The target is a DUF1508 domain-containing protein from Actinomycetes.

Target sequence: MFNFKVTPDGQGSYVVSAGTRDILIWEKTAKNRSVSNLMEAFTMQDAYSLAHAASKRQGLFTGSLSDFESQCDMEIVAEDEPDPTNPDR

Starting minibinder: SNEEDEEEEEAIREIIRRLYRSALRRIRAIINLFREGRISREEFYRRIRREIRRFRRNTKDYAIRYRKLRSMIQLYKLVFEIILIILAHQ

Predicted complex (target, then binder):
């Protein structure tokens, strides 16, 4: 399971999970989201678009992808790595 | 110093890229077996999950020690999970 930790400007963070439905819909909403293209050219911008889609479907964010990119910081949090503060060790 | 950290960081970034390319080669082989019907959907899932765990294990200390590299590592892990979900549900 994939989690995105999203911090909207001036607000507390929320966590959104990109489930199977979110990923399959996301795959179909743009060309060049094939498995081959993912292996060659997956970027943080792609990750933002997935987090945005999951956030919108789950009622955690209202607005366009452009709004999300300009208003939110986003971290990818793997299921088995939920704590983003590890650099403080 | 910041200069030593940046030089070390770039070297570690290349190590992570090499680990990622190696994991992708193994994942491509697993995908081929699955598309050829030689392994089940459940076995495909298990083998990709094993590759994700291997990559996590091999990069864990780098993600802890170098916060700037954590995003790169997590992005690569996300690619593996997306591939798994797309192919396991087709």
């Amino acid at each position: 399971m994939f989690n995105f930790k999203v911090t909207p400007d001036g607000q507390g963070s929320y966590v959104v999970s990109a489930g199977t439905r979110d990923i399959l819909i996301w795959e179909k909403t743009a060309k060049n989201r094939s498995v081959s293209n993912l292996m060659e050219a997956f970027t943080m911008q792609d990750a933002y678009s997935l987090a945005h889609a999951a956030s919108k479907r789950q009622g955690l964010f209202t607005g366009s992808l452009s709004d999300f990119e300009s208003q939110c910081d986003m971290e990818i949090v793997a299921e088995d790595e939920p704590d983003p503060t590890n650099p403080d060790r | 110093s910041n200069e030593e950290d940046e030089e070390e960081e770039e070297a570690i970034r290349e190590i992570i890229r090499r680990l990622y390319r190696s994991a992708l080669r193994r994942i491509r082989a697993i995908i081929n077996l699955f598309r050829e019907g030689r392994i089940s959907r459940e076995e495909f899932y298990r083998r990709i999950r094993r590759e994700i765990r291997r990559f996590r294990r091999n990069t864990k200390d780098y993600a802890i020690r170098y916060r700037k590299l954590r995003s790169m590592i997590q992005l690569y892990k996300l690619v593996f999970e997306i591939i798994l979900i797309i192919l396991a549900h087709q």

Every structure and every verdict on binding here comes from computation, not experiment.

The first variant is Gln74Arg/Leu78Phe, in the binder's third helix. Gln74 rests on target Ile76, and Leu78 sits among target Phe2, Phe4, Phe42, Ala47 and Ile76. The predicted interface is much less stable, so the starting sequence remains the working design. Arg74 only grazes the target, while Phe78 keeps the aromatic neighbours but loses Ala47. A rigid ring may fit this pocket poorly, though the arginine could share the blame.

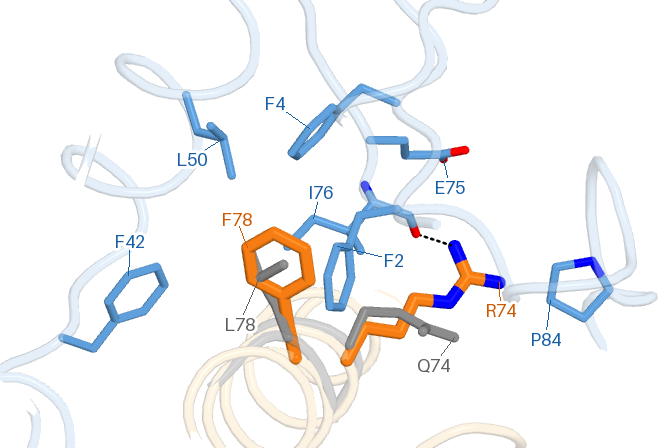
Gln74Arg/Leu78Phe near target Phe2, Phe4, Phe42 and Ile76, with old side chains gray, new ones orange and target residues blue. The close-ups each come from a single predicted structure, whose polar contacts are dashed; the text counts only contacts that most of the models share.

Gln74Ser/His89Asn shortens the same glutamine and replaces a histidine lying against target Thr20 and Leu24. This leaves the binder about as potent in the model, and neither substitution is kept. Ser74 still reaches target Ile76, whereas Asn89 only brushes the histidine's partners. Neither original side chain seems essential.

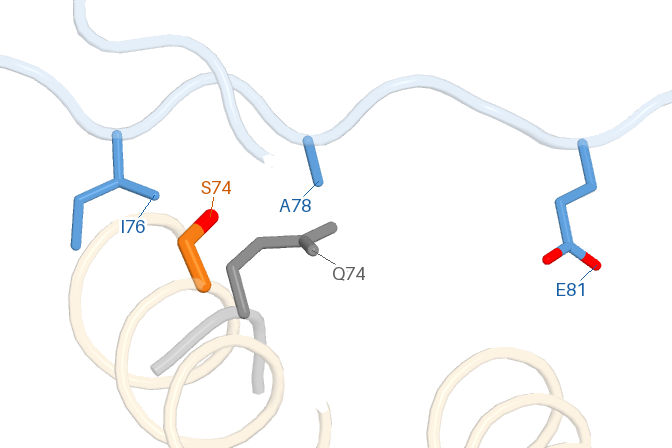
Gln74Ser beside target Ile76, Ala78 and Glu81.

Asn58Glu/Ser71Gln pairs a second-helix position that has no lasting target contact with a third-helix serine that just grazes target Met44. The predicted interaction benefits, and this becomes the working design. Gln71 lies against target Glu75 and Ile76 and hydrogen-bonds to the Ile76 backbone. The longer amide probably reaches a strand that serine cannot. Glu58 stays clear of the target, though an indirect contribution is possible.

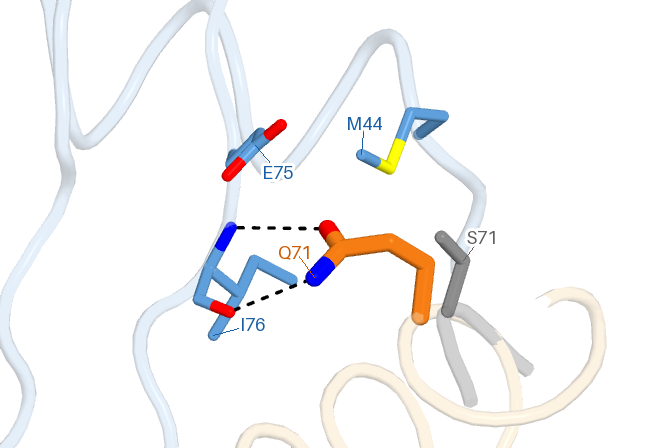
Ser71Gln with target Met44, Glu75 and Ile76.

In Arg50Glu/Leu75Trp, the arginine has no regular partner on the target, while the leucine nestles among target Phe42, Thr43, Met44 and Ile76. Computed binding is sharply down, and the pair is dropped. Trp75 picks up target Ala47 but loses Thr43. The indole may be too bulky here, although the charge reversal at binder position 50 could also matter.

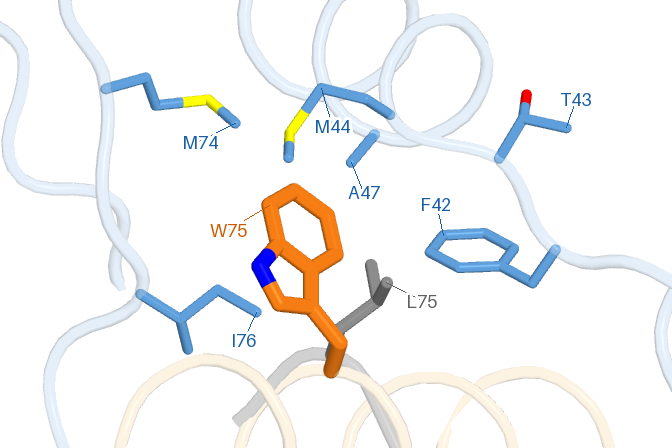
Leu75Trp among target Phe42, Thr43, Met44, Ala47 and Ile76.

Leu24Ile/Glu81Ser alters a first-helix leucine touching target Met39 and a third-helix glutamate touching target Phe2. It is expected to leave affinity essentially intact and is not adopted. Both contacts survive, and Ser81 adds target Pro82. Binder Tyr20 now hydrogen-bonds to the target Met39 backbone, and binder Arg28 forms a salt bridge with target Glu40, yet these additions bring no net gain.

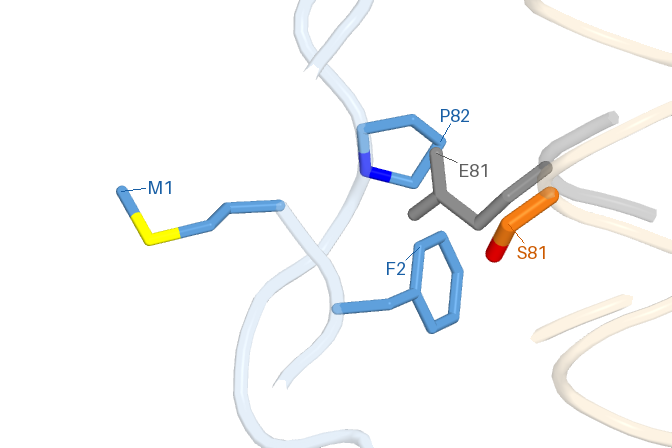
Glu81Ser with target Met1, Phe2 and Pro82.

Leu78Glu/Leu87Met replaces the leucine enclosed by target Phe2, Phe4 and Phe42, and another that covers target Val35. Modelled affinity is far below that of the working design, which stands. Met87 holds on to Val35, but Glu78 loses Phe4 and Phe42, touching only target Phe2 and Ile76. The likely cost is stripping water from a carboxylate in a hydrophobic pocket.

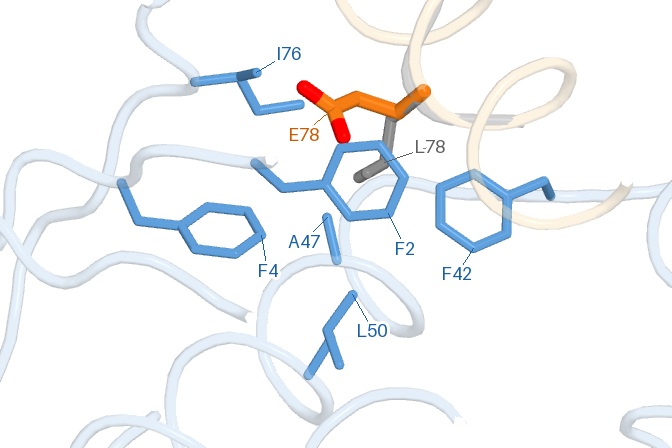
Leu78Glu near target Phe2, Phe4, Phe42 and Ile76.

Arg56Glu/Leu78Asn changes that pocket leucine along with a second-helix arginine that now only skims target Asp80, Glu81 and Pro82. The predicted interface is far less stable, and the variant is discarded. Asn78 retains just target Phe2, and Glu56 makes no lasting contact. Asparagine is close to leucine in size, which suggests that the pocket needs nonpolar character. Repulsion between Glu56 and the target's acidic tail may add to the loss.

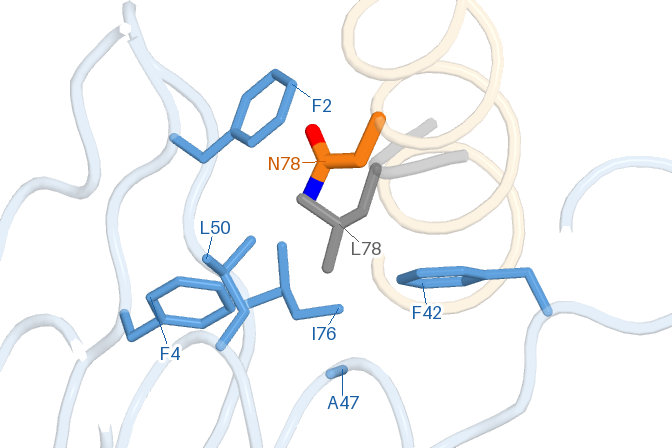
Leu78Asn near target Phe2, Phe4 and Phe42.

Glu81Leu/His89Asn revisits the glutamate beside target Phe2 and the histidine over target Thr20 and Leu24. The binder is predicted to be neither more nor less potent, so nothing is carried forward. Leu81 touches target Met1 as well as Phe2, and Asn89 keeps target Leu24. Both positions probably lie at the rim, where extra hydrophobic surface earns little.

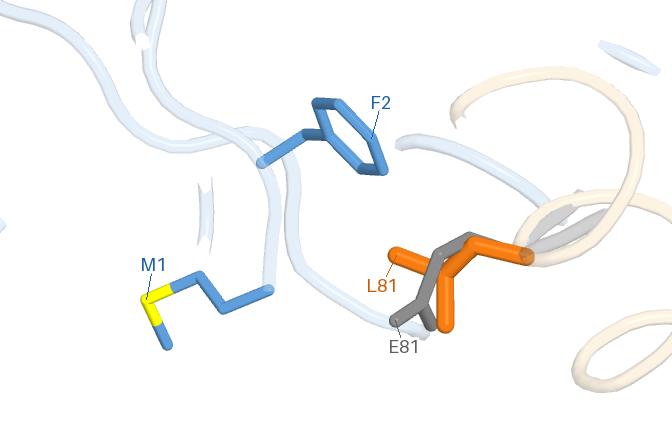
Glu81Leu beside target Met1 and Phe2.

Arg49Gln/Leu87His replaces a second-helix arginine salt-bridged to target Asp83, and the leucine on target Val35. The modelled interaction suffers badly, and the working design stays. The salt bridge goes, and although His87 still meets Val35, binder Ile83 and Ile86 both lose it. A polar ring may loosen this hydrophobic cluster, but its effect cannot be separated from the lost charge pair.

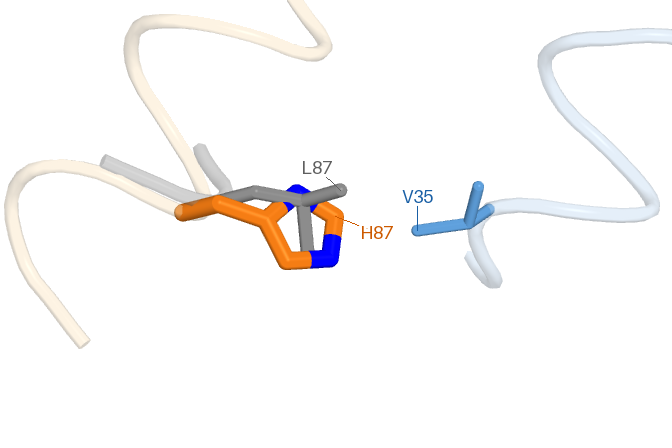
Leu87His next to target Val35.

Leu24Phe/Leu78Met changes the leucines facing target Met39 and the target's phenylalanine pocket, respectively. The prediction is that binding is down, so the pair is set aside. Met78 keeps the pocket contacts and adds target Ala47 and Ile76, while Phe24 extends to target Glu40. However, binder Arg28 leaves target Met39 and binder Ile86 leaves target Val35. The larger side chains may shift how the helices sit.

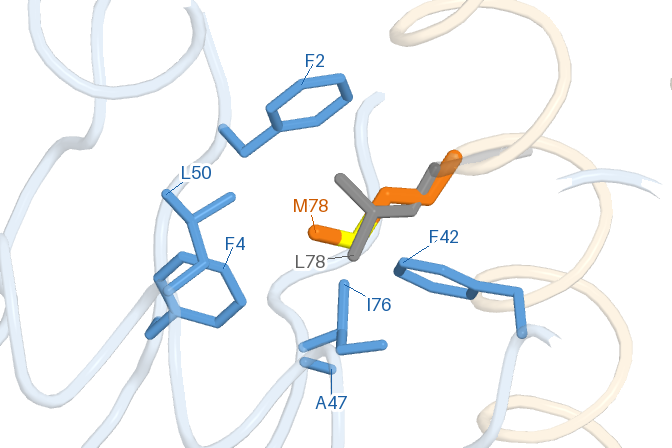
Leu78Met among target Phe2, Phe4, Phe42, Ala47 and Ile76.

Leu24Tyr/Arg56Leu again changes the leucine on target Met39, now with the arginine that skims the acidic tail. It is expected to lower affinity and is not kept. Tyr24 hydrogen-bonds to target Glu40, and Leu56 stays off the target. As with Phe24, binder Arg28 loses target Met39 and binder Ile86 loses target Val35. The repeat suggests that a ring at position 24 disturbs the fit, even when it brings a hydrogen bond.

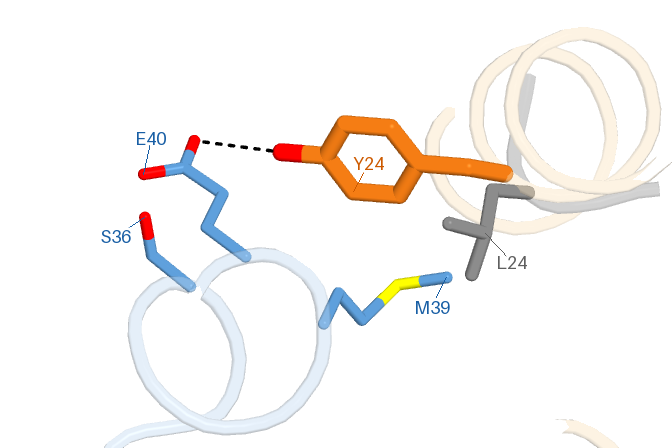
Leu24Tyr with target Ser36, Met39 and Glu40.

Arg56Gln/Glu81Leu neutralises that arginine and the glutamate next to target Phe2. Computed affinity is about the same as the working design's, which is retained. Gln56 has no persistent contact, and Leu81 again meets target Met1 and Phe2. The charge on Arg56 appears dispensable, which points more firmly to Tyr24 in the previous variant.

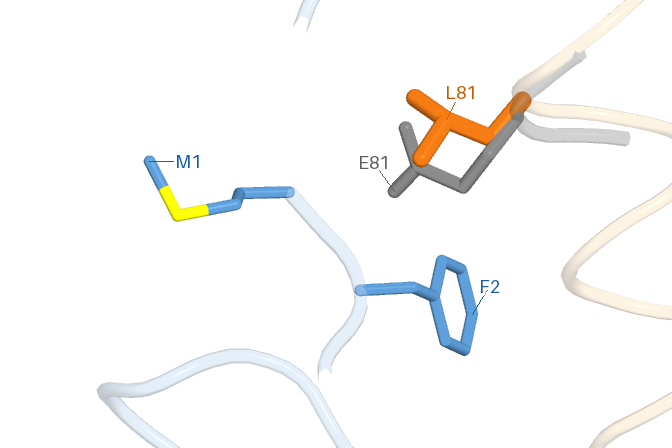
Glu81Leu against target Met1 and Phe2.

Leu75Arg/Leu78Phe replaces two leucines a turn apart, one against target Phe42, Thr43, Met44 and Ile76, the other in the phenylalanine pocket. The interface is predicted to be much less stable, and both are dropped. Phe78 still meets the aromatic rings, but Arg75 keeps only target Phe42, and binder Gln71 slips off target Glu75. Arginine probably suits this largely nonpolar patch poorly, and Phe78 may compound the problem.

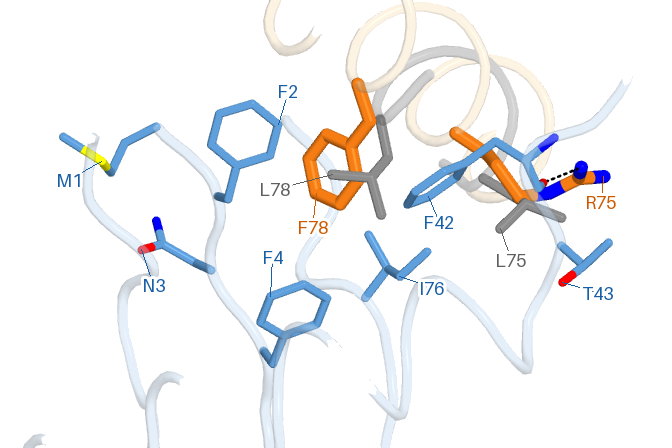
Leu75Arg/Leu78Phe near target Phe2, Phe4, Phe42, Thr43 and Ile76.

Arg67Lys/Val79Leu makes conservative changes in the third helix, at an arginine without a regular target partner and a valine touching target Phe42. The binder becomes more potent in the model, and this is the new working design. Leu79 reaches target Leu38 as well as Phe42, while binder Leu78 gains target Ala47 and binder Ile82 gains target Leu50. Lys67 stays away, so the likelier explanation is that leucine fills space valine left empty.

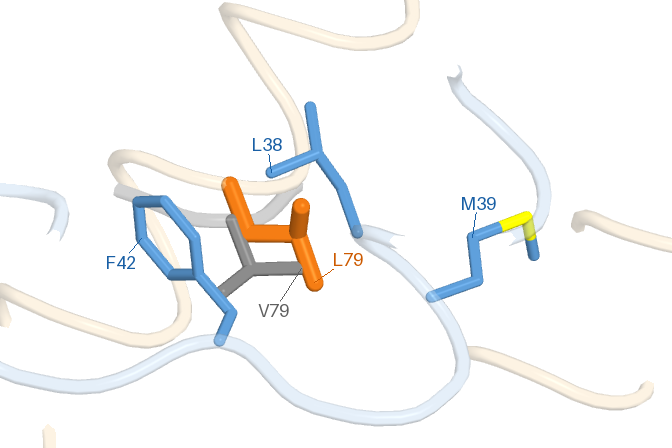
Val79Leu with target Leu38, Met39 and Phe42.

Lys77Leu/Ala88Ser changes a lysine that brushes target Phe2 and an alanine that does not engage the target. The predicted interaction is essentially unaffected, and the variant is not taken up. Leu77 settles against Phe2, and Ser88 remains uninvolved. Binder Ile85 gains target Leu24 as binder Ile82 loses target Leu50. Once more, hydrophobic surface added at the edge seems to buy little.

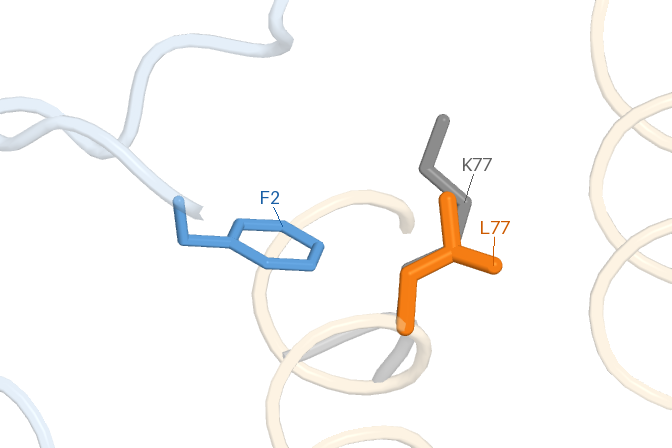
Lys77Leu beside target Phe2.

Leu78Trp/Glu81Trp enlarges the leucine among target Phe2, Phe4, Phe42 and Ala47, and the glutamate beside Phe2. Modelled binding is down, so the working design stands. Trp81 stays on Phe2, but Trp78 trades Phe42 and Ala47 for target Asn3 and Ile76. Binder Gln71 also loses its hydrogen bond to the target backbone. Plausibly the indole cannot sit where leucine did and displaces the neighbouring strand.

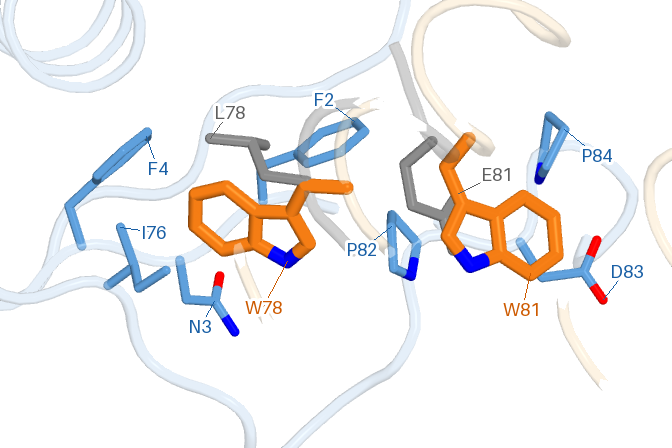
Leu78Trp/Glu81Trp near target Phe2, Asn3, Phe4 and Ile76.

Leu75Ile/Leu78Met makes gentler changes to the leucines on either side of target Phe42. It is expected to lower affinity and is not adopted. Ile75 keeps all of the leucine's partners, and Met78 adds target Leu50 and Ile76, while binder Ile82 exchanges target Leu50 for Phe2. These contacts do not explain the loss. Methionine's flexibility or isoleucine's branching near the backbone might be responsible.

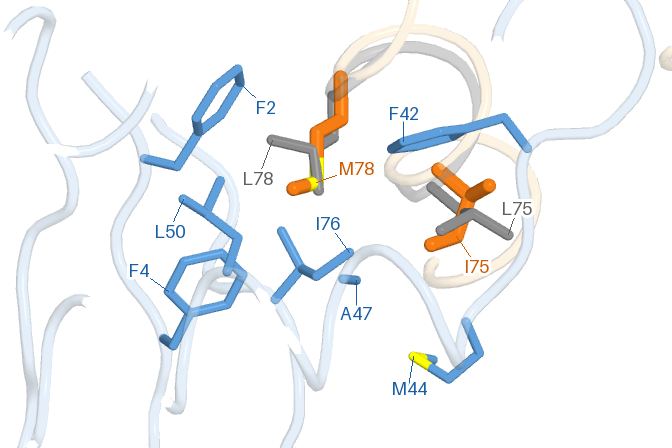
Leu75Ile/Leu78Met among target Phe2, Phe4, Phe42, Met44, Leu50 and Ile76.

Ser22Ala/Arg28Gln alters the first helix, at a serine with no lasting target contact and an arginine lying on target Met39. Predicted affinity matches that of the working design, which is kept. Ala22 stays out of the interface and Gln28 only grazes Met39, so the arginine's contact seems to be worth little.

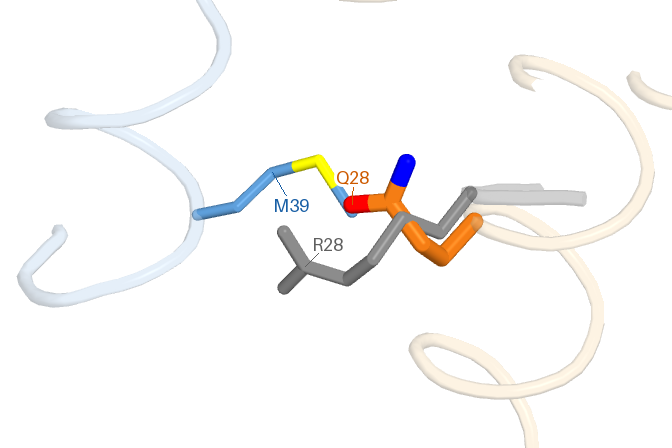
Arg28Gln beside target Met39.

The best design overall carries Asn58Glu/Arg67Lys/Ser71Gln/Val79Leu. Its interface is modelled with confidence, and it is predicted to bind far better than the start.

Final sequence: SNEEDEEEEEAIREIIRRLYRSALRRIRAIINLFREGRISREEFYRRIRREIRRFRRETKDYAIRYKKLRQMIQLYKLLFEIILIILAHQ

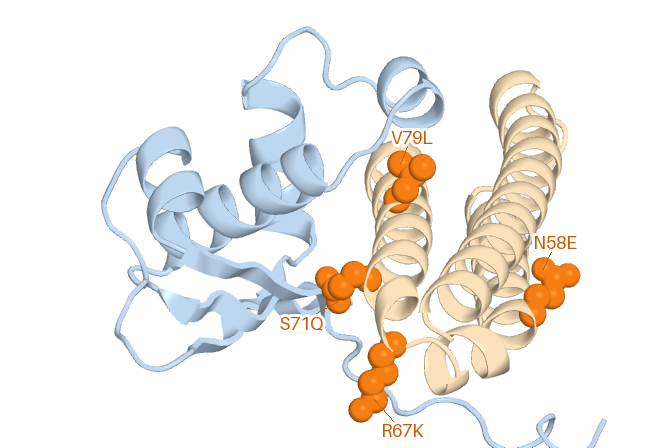
The final complex, with the target pale blue, the binder pale orange and side chains that differ from the start as orange spheres.

The predictions favor a helix that lays aliphatic side chains along the target's hydrophobic face, centred on Phe42. Binder Leu75, Leu78 and Leu79 surround that residue. Leu78 also fills the pocket at target Phe2 and Phe4, and Leu79 reaches target Leu38. Every variant replacing Leu75 or Leu78 fares worse, whether with a charged, polar, aromatic or other aliphatic residue, although each carries a second substitution. Binder Ile82, Ile83, Ile85, Ile86 and Leu87 continue the stripe over target Ile23, Val35 and their neighbours. The isoleucines are untested, and position 87 is probably best kept nonpolar.

At the other end, the models favor Gln71, long enough to hydrogen-bond to the target Ile76 backbone. Against target Met39, binder position 24 takes leucine or isoleucine, while aromatic rings look best avoided. Binder Arg49 is prudently kept, though its salt bridge is not a steady feature of the final model. Binder positions 28, 56, 74, 77, 81 and 89 tolerate some change, but the substitutions tried there bring no predicted gain. What the models favor is a close aliphatic fit in the core, with neither added bulk nor buried polarity at positions 75 and 78.